The target was a DUF4760 domain-containing protein from Pseudomonadota.

Target sequence: MSTTWIEVADTALKIGLGAMITAVSGYLMLKRNQNHELEKERRARFYDLQEQKKKIYVDFLSKSEALVQSYLSSTFCGDTEDYKEYLTSFNQVQIMSEDEIRIAAYNLLSSVNVFICSNKNTPDYDDLKAYRTDVNAKVGFFQKVVQVEVTREYESA

Starting binder: GKENVEKLLRATRWFLRNGLYFAADSIYEATRRFDAESLRAVIEVFETSSSPHVQEVARKLRERLAAM

A model of the two together, with the target as the first chain:
């Protein structure tokens, strides 16, 4: 009687432990699948945002160069569609970017403004060369700081 | 020359009209070689602005004018 009762209790404990282990394993597997799906979504969002930023940075750089080319031999007189589009591209950089990139973009914008507003009819080629060199330096620095961001790999939490 | 000074003055007025006060620093640099008359024209445009930043740049241009 008591030996049989002990065997029943032992079997019940083993079945209960087995069921508990199975339930815990199933729960852990479900949580792992849910976390895996969340992680896939975070990774996809990270790289999608990074691609959007690349497009914005390339567009801003492209418009910077286009303005310099447009004003190689003439002085900016305001109220042009290409300059308004340039400001739009600058504002996109300012909204989406960390402070280091925002500062680099502002310095590039400023150097482009100096060049396009400078007098192209007076033969002060040293000043014009210096202003264009400054644009090129700011382009290079902007490229350097944005490269760090757009080549960053996703880091899991 | 004279044509590019007029273009710069139009650009300056356009920047100020549109609240683009950050451009005052670029105009300050772009006008380094202006004669006194042209520089005074830029200063007078800047002095019409209510922006503290533009007024500070106007003050710096007046210092440049006085050193001429």
């Amino acid at each position: 009687m008591s030996t049989t009762w002990i065997e029943v209790a032992d079997t019940a404990l083993k079945i209960g432990l087995g069921a508990m282990i199975t339930a815990v394993s199933g729960y852990l597997m479900l949580k792992r699948n849910q976390n895996h799906e969340l992680e896939k979504e975070r990774r996809a969002r990270f790289y999608d945002l990074q691609e959007q930023k690349k497009k914005i940075y390339v567009d801003f750089l492209s418009k910077s160069e286009a303005l310099v080319q447009s004003y190689l031999s003439s002085t900016f007189c305001g109220d042009t569609e290409d300059y308004k589009e340039y400001l739009t591209s600058f504002n996109q950089v300012q909204i989406m970017s960390e402070d280091e990139i925002r500062i680099a973009a502002y310095n590039l914008l400023s150097s482009v403004n100096v060049f396009i507003c400078s007098n192209k009819n007076t033969p002060d080629y040293d000043d014009l060369k210096a202003y264009r060199t400054d644009v090129n330096a700011k382009v290079g620095f902007f490229q350097k700081v944005v490269q760090v961001e757009v080549t960053r790999e996703y880091e899991s939490a | 020359g004279k044509e590019n000074v007029e273009k710069l003055l139009r650009a300056t007025r356009w920047f100020l009209r549109n609240g683009l006060y950050f451009a005052a620093d670029s105009i300050y640099e772009a006008t380094r070689r202006f004669d006194a008359e042209s520089l005074r024209a830029v200063i007078e445009v800047f002095e019409t602005s209510s922006s503290p930043h533009v007024q500070e740049v106007a003050r710096k241009l007046r210092e440049r004018l006085a050193a001429m």

All structures and binding outcomes here were computational predictions, not measurements.

## Candidate 1: Thr31Val

Thr31, in the binder's second helix, had no stable contact with the target. Predicted binding improved with valine, and this candidate became the working design. Val31 made no stable contact either, but nearby Arg33 now met target Tyr131, and Phe34 met target Ser118 and Asn119, while some first-helix contacts lapsed. The benefit was probably indirect, through repositioning of the adjoining loop.

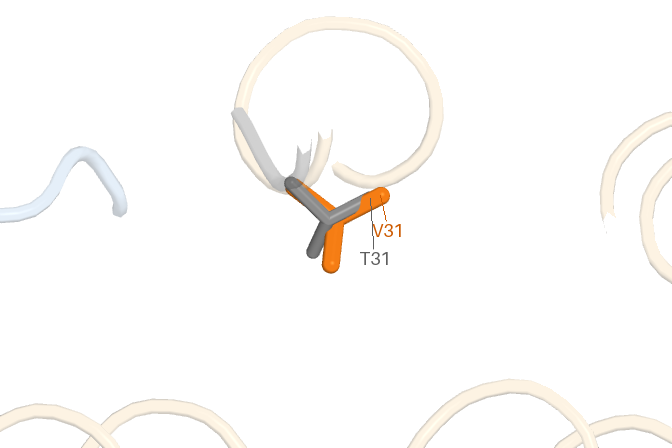
Thr31Val, old side chain gray and new orange; target residues, blue in other close-ups, were too distant to draw. In every panel, a dashed line is a polar contact in that particular model; the text counts only contacts that most of the models share.

## Candidate 2: Asn4Asp + Lys7Arg + Arg10Gln + Phe34Tyr

In the first helix, Asn4 touched target Thr75 and Asn119, Lys7 touched Thr75 and Cys77, and Arg10 touched Cys77. Loop residue Phe34 lay against target Ser118 and Asn119. The combination came out ahead in the prediction and was kept. Asp4 hydrogen-bonded to target Thr75 and Asn121, while Gln10 stayed against Cys77. The target backbone formed hydrogen bonds with Arg7 at Thr75, and with Tyr34 at Cys117 and Asn119. This richer polar network plausibly helped, though no single mutation could be credited.

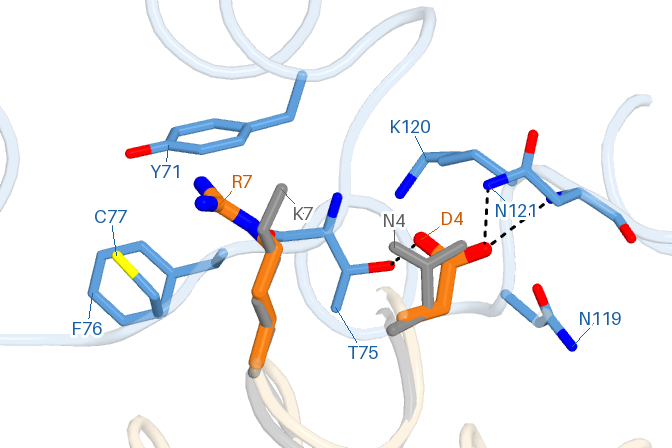
Asn4Asp and Lys7Arg near target Thr75, Cys77, Asn119 and Asn121.

## Candidate 3: Gly1Glu + Leu8Glu + Phe15Trp + Ala30Glu

The Gly1 backbone bonded to target Asn119, and Leu8 grazed Thr75, Phe76 and Cys117. Phe15 rested against target Phe76 and Tyr83, and Ala30 against Val114 and Cys117. Computed binding fell sharply, and the candidate was discarded. No reliable complex emerged, possibly because carboxylates and a bulkier ring suited this largely nonpolar patch poorly.

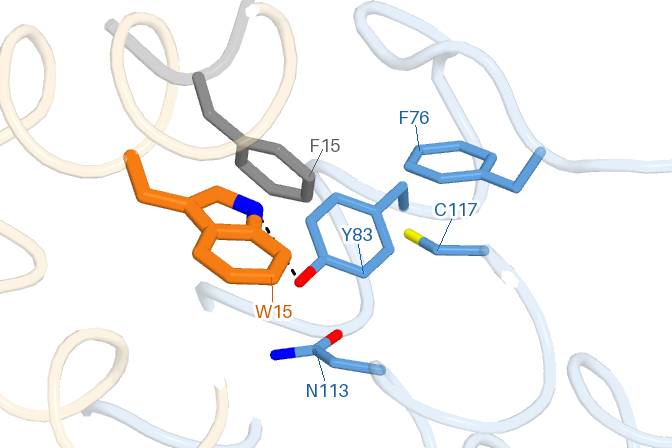
Phe15Trp beside target Phe76, Tyr83 and Cys117.

## Candidate 4: Phe15His + Leu20Asp

Phe15 contacted target Phe76 and Tyr83, while Leu20, in the loop after the first helix, covered target Leu87. The predicted effect was strongly negative, so neither mutation was kept. The binder could not be placed with confidence. Both replacements were more polar and probably weakened hydrophobic packing.

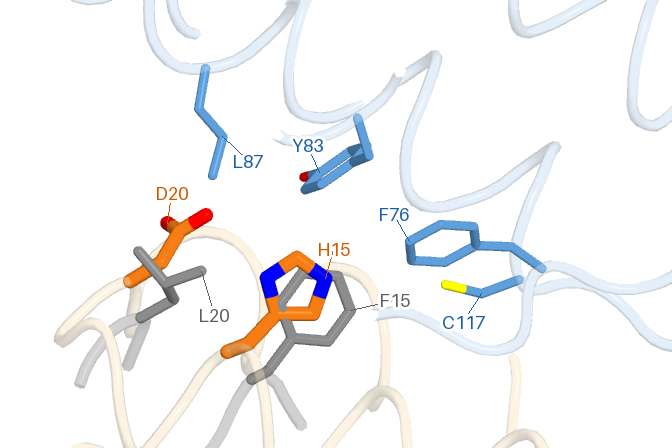
Phe15His and Leu20Asp with target Phe76, Tyr83 and Leu87.

## Candidate 5: Gly1Gln + Asp4Leu

Gly1 hydrogen-bonded through its backbone to target Asn119, and Asp4 bonded to target Thr75 and Asn121. This pair finished far behind in the prediction and was dropped. Gln1 only brushed target Thr122. Leu4 still touched target Thr75 and Asn119, but its hydrocarbon side chain could not reproduce aspartate's hydrogen bonds, a likely part of the cost.

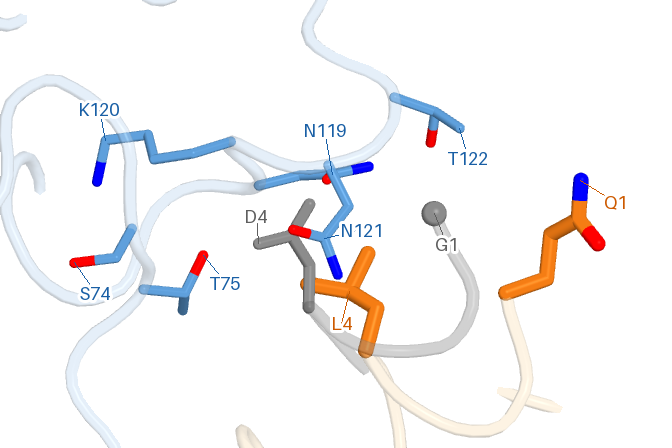
Asp4Leu and Gly1Gln near target Thr75, Asn119, Asn121 and Thr122.

## Candidate 6: Ala11Ile + Arg33Ile

Ala11 sat against target Phe76 and Cys77, close enough for a backbone-to-backbone hydrogen bond with Cys77. Arg33 formed a salt bridge with target Asp127. Predicted binding was greatly reduced, and the working design stood. Ile11 kept its neighbors but lost the backbone bond, while Ile33 spread over a broader target surface, including Leu128 and Tyr131. Added packing apparently could not replace the close backbone approach and charge pairing.

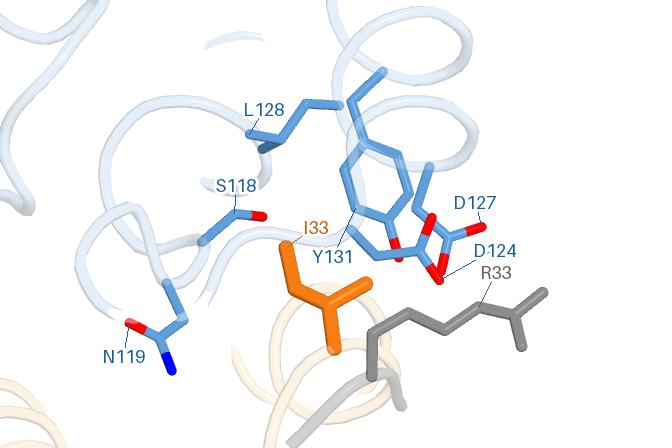
Arg33Ile among target Asp124, Asp127, Leu128 and Tyr131.

## Candidate 7: Arg7Tyr + Tyr34Lys

Both original residues hydrogen-bonded to the target backbone, Arg7 at Thr75 and Tyr34 at Cys117 and Asn119. Computed binding dropped steeply, and the pair was rejected. Tyr7 bonded to target Asn121 instead, Lys34 found no lasting partner, and binder Asp4 lost its hold on target Thr75. The new ring may have disturbed the polar network around Asp4, although the mutations were not tested separately.

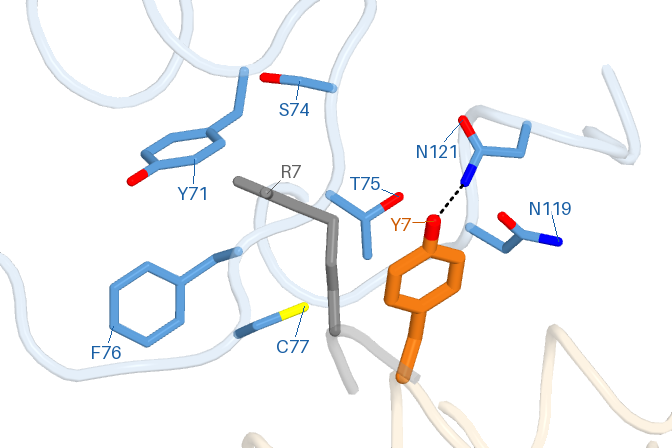
Arg7Tyr near target Thr75, Cys77 and Asn121.

## Candidate 8: Ser26Asp + Glu29Leu

In the second helix, Ser26 bonded to the backbone of target Ser110 and touched Asn113 and Val114. Glu29 lay against target Val114, its backbone bonded to Tyr131. Computed binding went up, making this the working design. Asp26 hydrogen-bonded to target Ser110 and Asn113, and Leu29 preserved glutamate's contacts. Binder Arg32 gained a salt bridge to target Asp127, while binder Tyr34 lost its hydrogen bonds. Aspartate probably suited the hydroxyl and amide donors, and leucine the nonpolar valine.

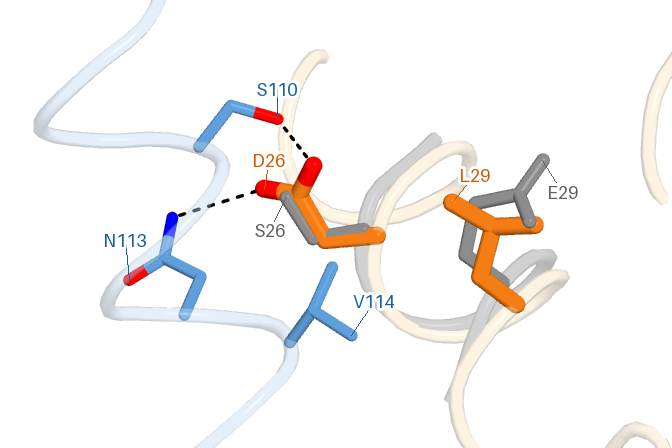
Ser26Asp and Glu29Leu facing target Ser110, Asn113 and Val114.

## Candidate 9: Arg7Lys

Arg7 now lay along target Thr75 and Cys77 without a hydrogen bond. Predicted binding was essentially unchanged by lysine, and arginine was retained. Lys7 made the same contacts, suggesting that either long, flexible, positive side chain could serve.

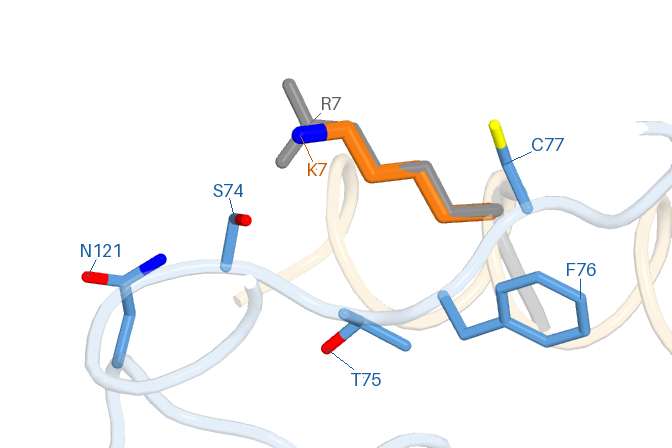
Arg7Lys alongside target Thr75 and Cys77.

## Candidate 10: Arg7Lys + Leu8Ala

Arg7 touched target Thr75 and Cys77, and its neighbor Leu8 reached target Cys117. The candidate came out behind in the prediction and was set aside. Lys7 preserved arginine's contacts, but Ala8 had no steady partner. Since Arg7Lys alone had been neutral, the loss of leucine's nonpolar reach was the likely cause.

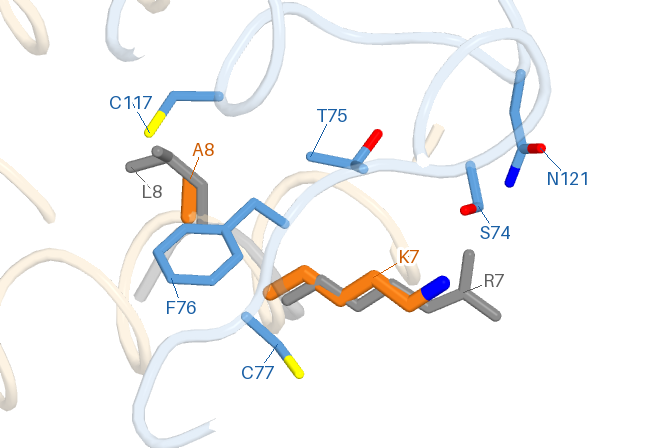
Arg7Lys and Leu8Ala with target Thr75, Cys77 and Cys117.

## Candidate 11: Arg7Ala + Phe22Tyr + Asp26His + Leu29Asp

Arg7 contacted target Thr75 and Cys77. Along the second helix, Phe22 met target Tyr106 and Leu109, Asp26 bonded to Ser110 and Asn113, and Leu29 covered Val114. A large fall in predicted binding ruled this set out. No dependable binding geometry was found, perhaps because the second helix had lost both its polar and nonpolar matches.

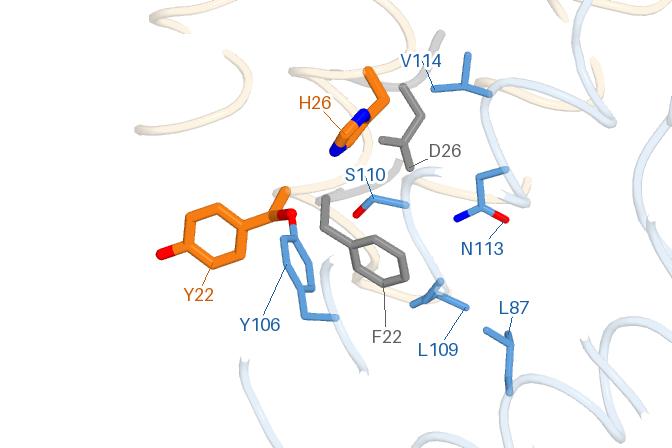
Asp26His and Phe22Tyr near target Tyr106, Leu109, Ser110 and Asn113.

## Candidate 12: Asp4Leu + Arg7Ala + Phe15Met + Phe22Val

Asp4 bonded to target Thr75, Lys120 and Asn121, and Arg7 touched Thr75 and Cys77. Phe15 met target Phe76 and Tyr83, while Phe22 met Tyr106 and Leu109. The predicted effect was severely negative, and nothing was carried forward. The binder's placement was uncertain, so contacts offered no explanation, though Asp4Leu had also featured in candidate 5.

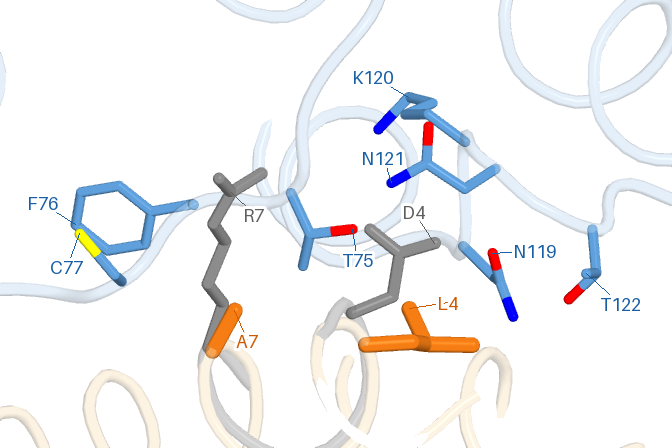
Asp4Leu and Arg7Ala, overlaid on the earlier design's pose, near target Thr75, Cys77 and Asn121.

## Candidate 13: Glu3Arg + Leu8Met + Ala30Val + Arg32Ser

Glu3 grazed target Asn121, Leu8 and Ala30 touched target Cys117, and Arg32 paired with target Asp127. Computed binding went down, leaving the working design in place. Arg3 and Ser32 had no stable contacts, Met8 only skimmed target Phe76 and Cys117, and Val30 touched Val114 as well as Cys117. The lost salt bridge and looser fit at position 8 may have outweighed the added packing.

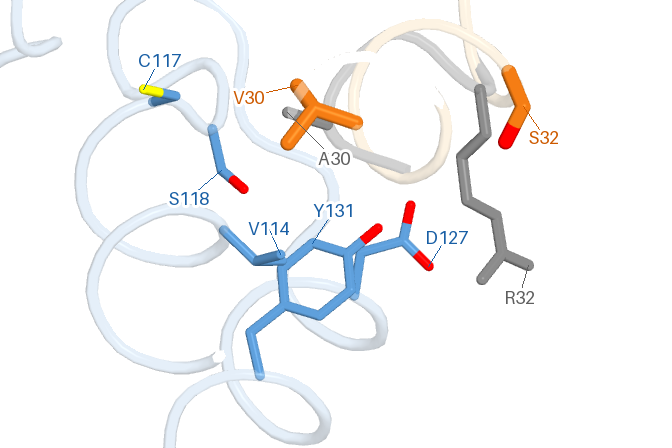
Ala30Val and Arg32Ser with target Val114, Cys117 and Asp127.

## Candidate 14: Phe15Met

Phe15 nestled against the target's aromatic Phe76 and Tyr83. Methionine came out about level in the prediction and was not adopted. Met15 reached both residues, implying that hydrophobic bulk mattered more here than an aromatic ring.

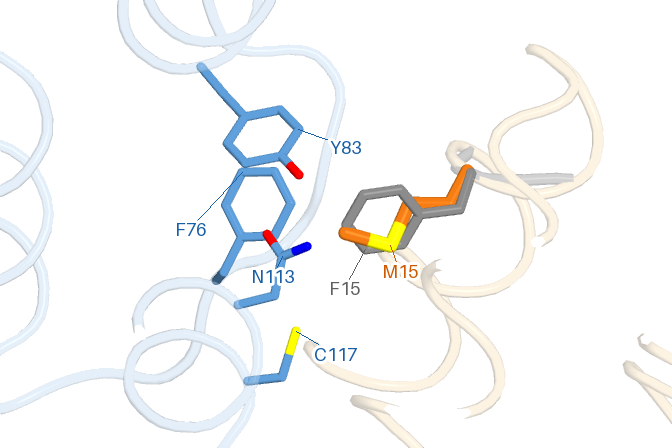
Phe15Met beside target Phe76 and Tyr83.

## Candidate 15: Arg7Lys + Asp26Ala

Arg7 rested on target Thr75 and Cys77, and Asp26 hydrogen-bonded to target Ser110 and Asn113. Predicted binding was much reduced, and the pair was discarded. Ala26 still touched target Asn113 and Val114 but formed no hydrogen bonds, and Lys7 retained only Cys77. Given the neutrality of Arg7Lys alone, removing the carboxylate probably explained most of the decline.

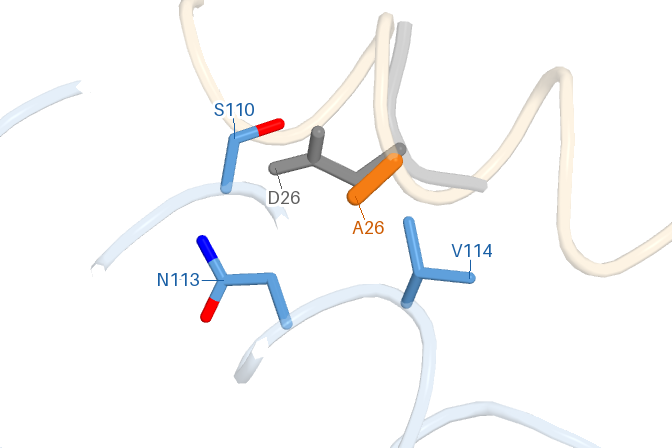
Asp26Ala facing target Ser110, Asn113 and Val114.

## Candidate 16: Arg7Trp + Ala11Gln + Phe15Pro + Leu29Met

Arg7 and Ala11 lined the target loop from Thr75 to Cys77, Phe15 met target Phe76 and Tyr83, and Leu29 contacted Val114 and Tyr131. The candidate trailed far behind in the prediction and was dropped. It yielded no trustworthy complex. Proline may have distorted the first helix, and the larger residues at 7 and 11 may have crowded the target loop.

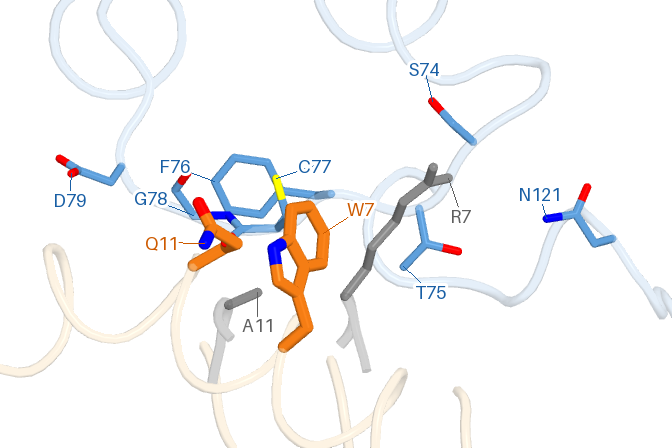
Arg7Trp and Ala11Gln, overlaid on the earlier design's pose, beside target Thr75, Phe76 and Cys77.

## Candidate 17: Gly1Tyr + Arg7Ser + Trp14Gly + Arg33Tyr

Gly1 bonded to target Thr122, Arg7 touched Thr75 and Cys77, and Arg33 paired with Asp124 and Asp127. Trp14 spanned target Phe76, Gly78, Tyr83 and Lys84 and hydrogen-bonded to Asp79. Computed binding fell heavily, and the mutations were rejected. No convincing bound arrangement remained. Losing the broad indole surface and the salt bridges were both plausible causes.

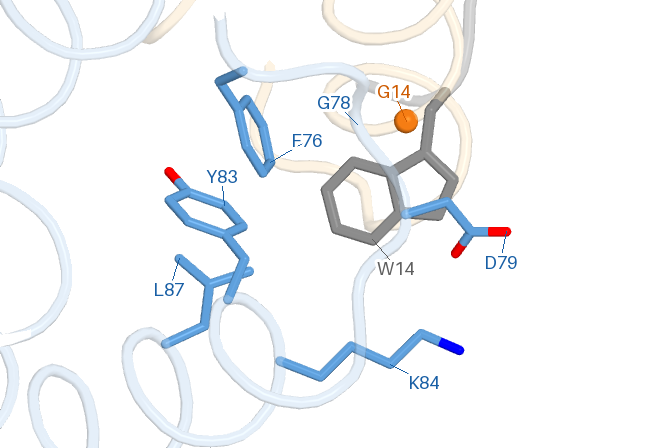
Trp14Gly near target Phe76, Asp79, Tyr83 and Lys84.

## The final design

Candidate 8 was the best overall, far ahead of the starting binder in predicted binding and with a confidently modelled interface. It carried Asn4Asp + Lys7Arg + Arg10Gln + Ser26Asp + Glu29Leu + Thr31Val + Phe34Tyr.

Final binder: GKEDVERLLQATRWFLRNGLYFAADDIYLAVRRYDAESLRAVIEVFETSSSPHVQEVARKLRERLAAM

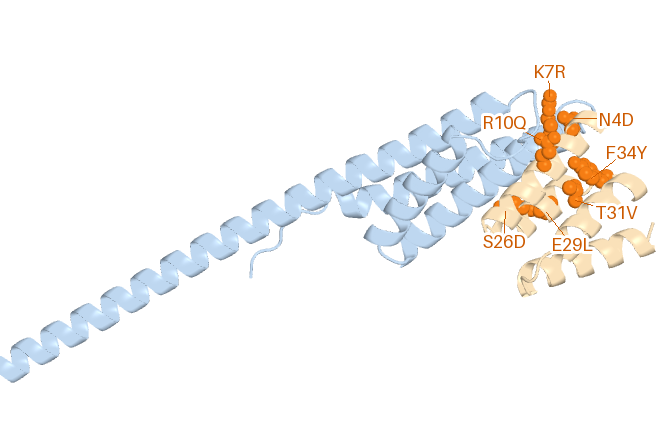
The final complex, target pale blue and binder pale orange, with side chains changed from the start as orange spheres.

The predictions favored a hydrophobic center with polar anchors around it. In the center, binder Ala11 and Trp14 fitted against the target stretch from Phe76 to Lys84, and phenylalanine or methionine at 15 covered target Phe76 and Tyr83. Leu8 and Ala30 met target Cys117, while Leu20, Phe22 and Leu29 covered target Leu87, Tyr106 and Val114, respectively.

The favored anchors were aspartate at 26 for target Ser110 and Asn113, aspartate at 4 for target Thr75 and Asn121, and arginines at 32 and 33 facing the acidic patch of target Asp124 and Asp127. Position 7 accepted arginine or lysine, and valine at 31 helped without a stable contact of its own.

Although mostly on the evidence of combined mutations, the predictions argued against putting charge into the hydrophobic center, shrinking Leu8 or Trp14, enlarging Ala11, placing proline in the first helix, or exchanging the anchors' hydrogen bonds and salt bridges for nonpolar contact.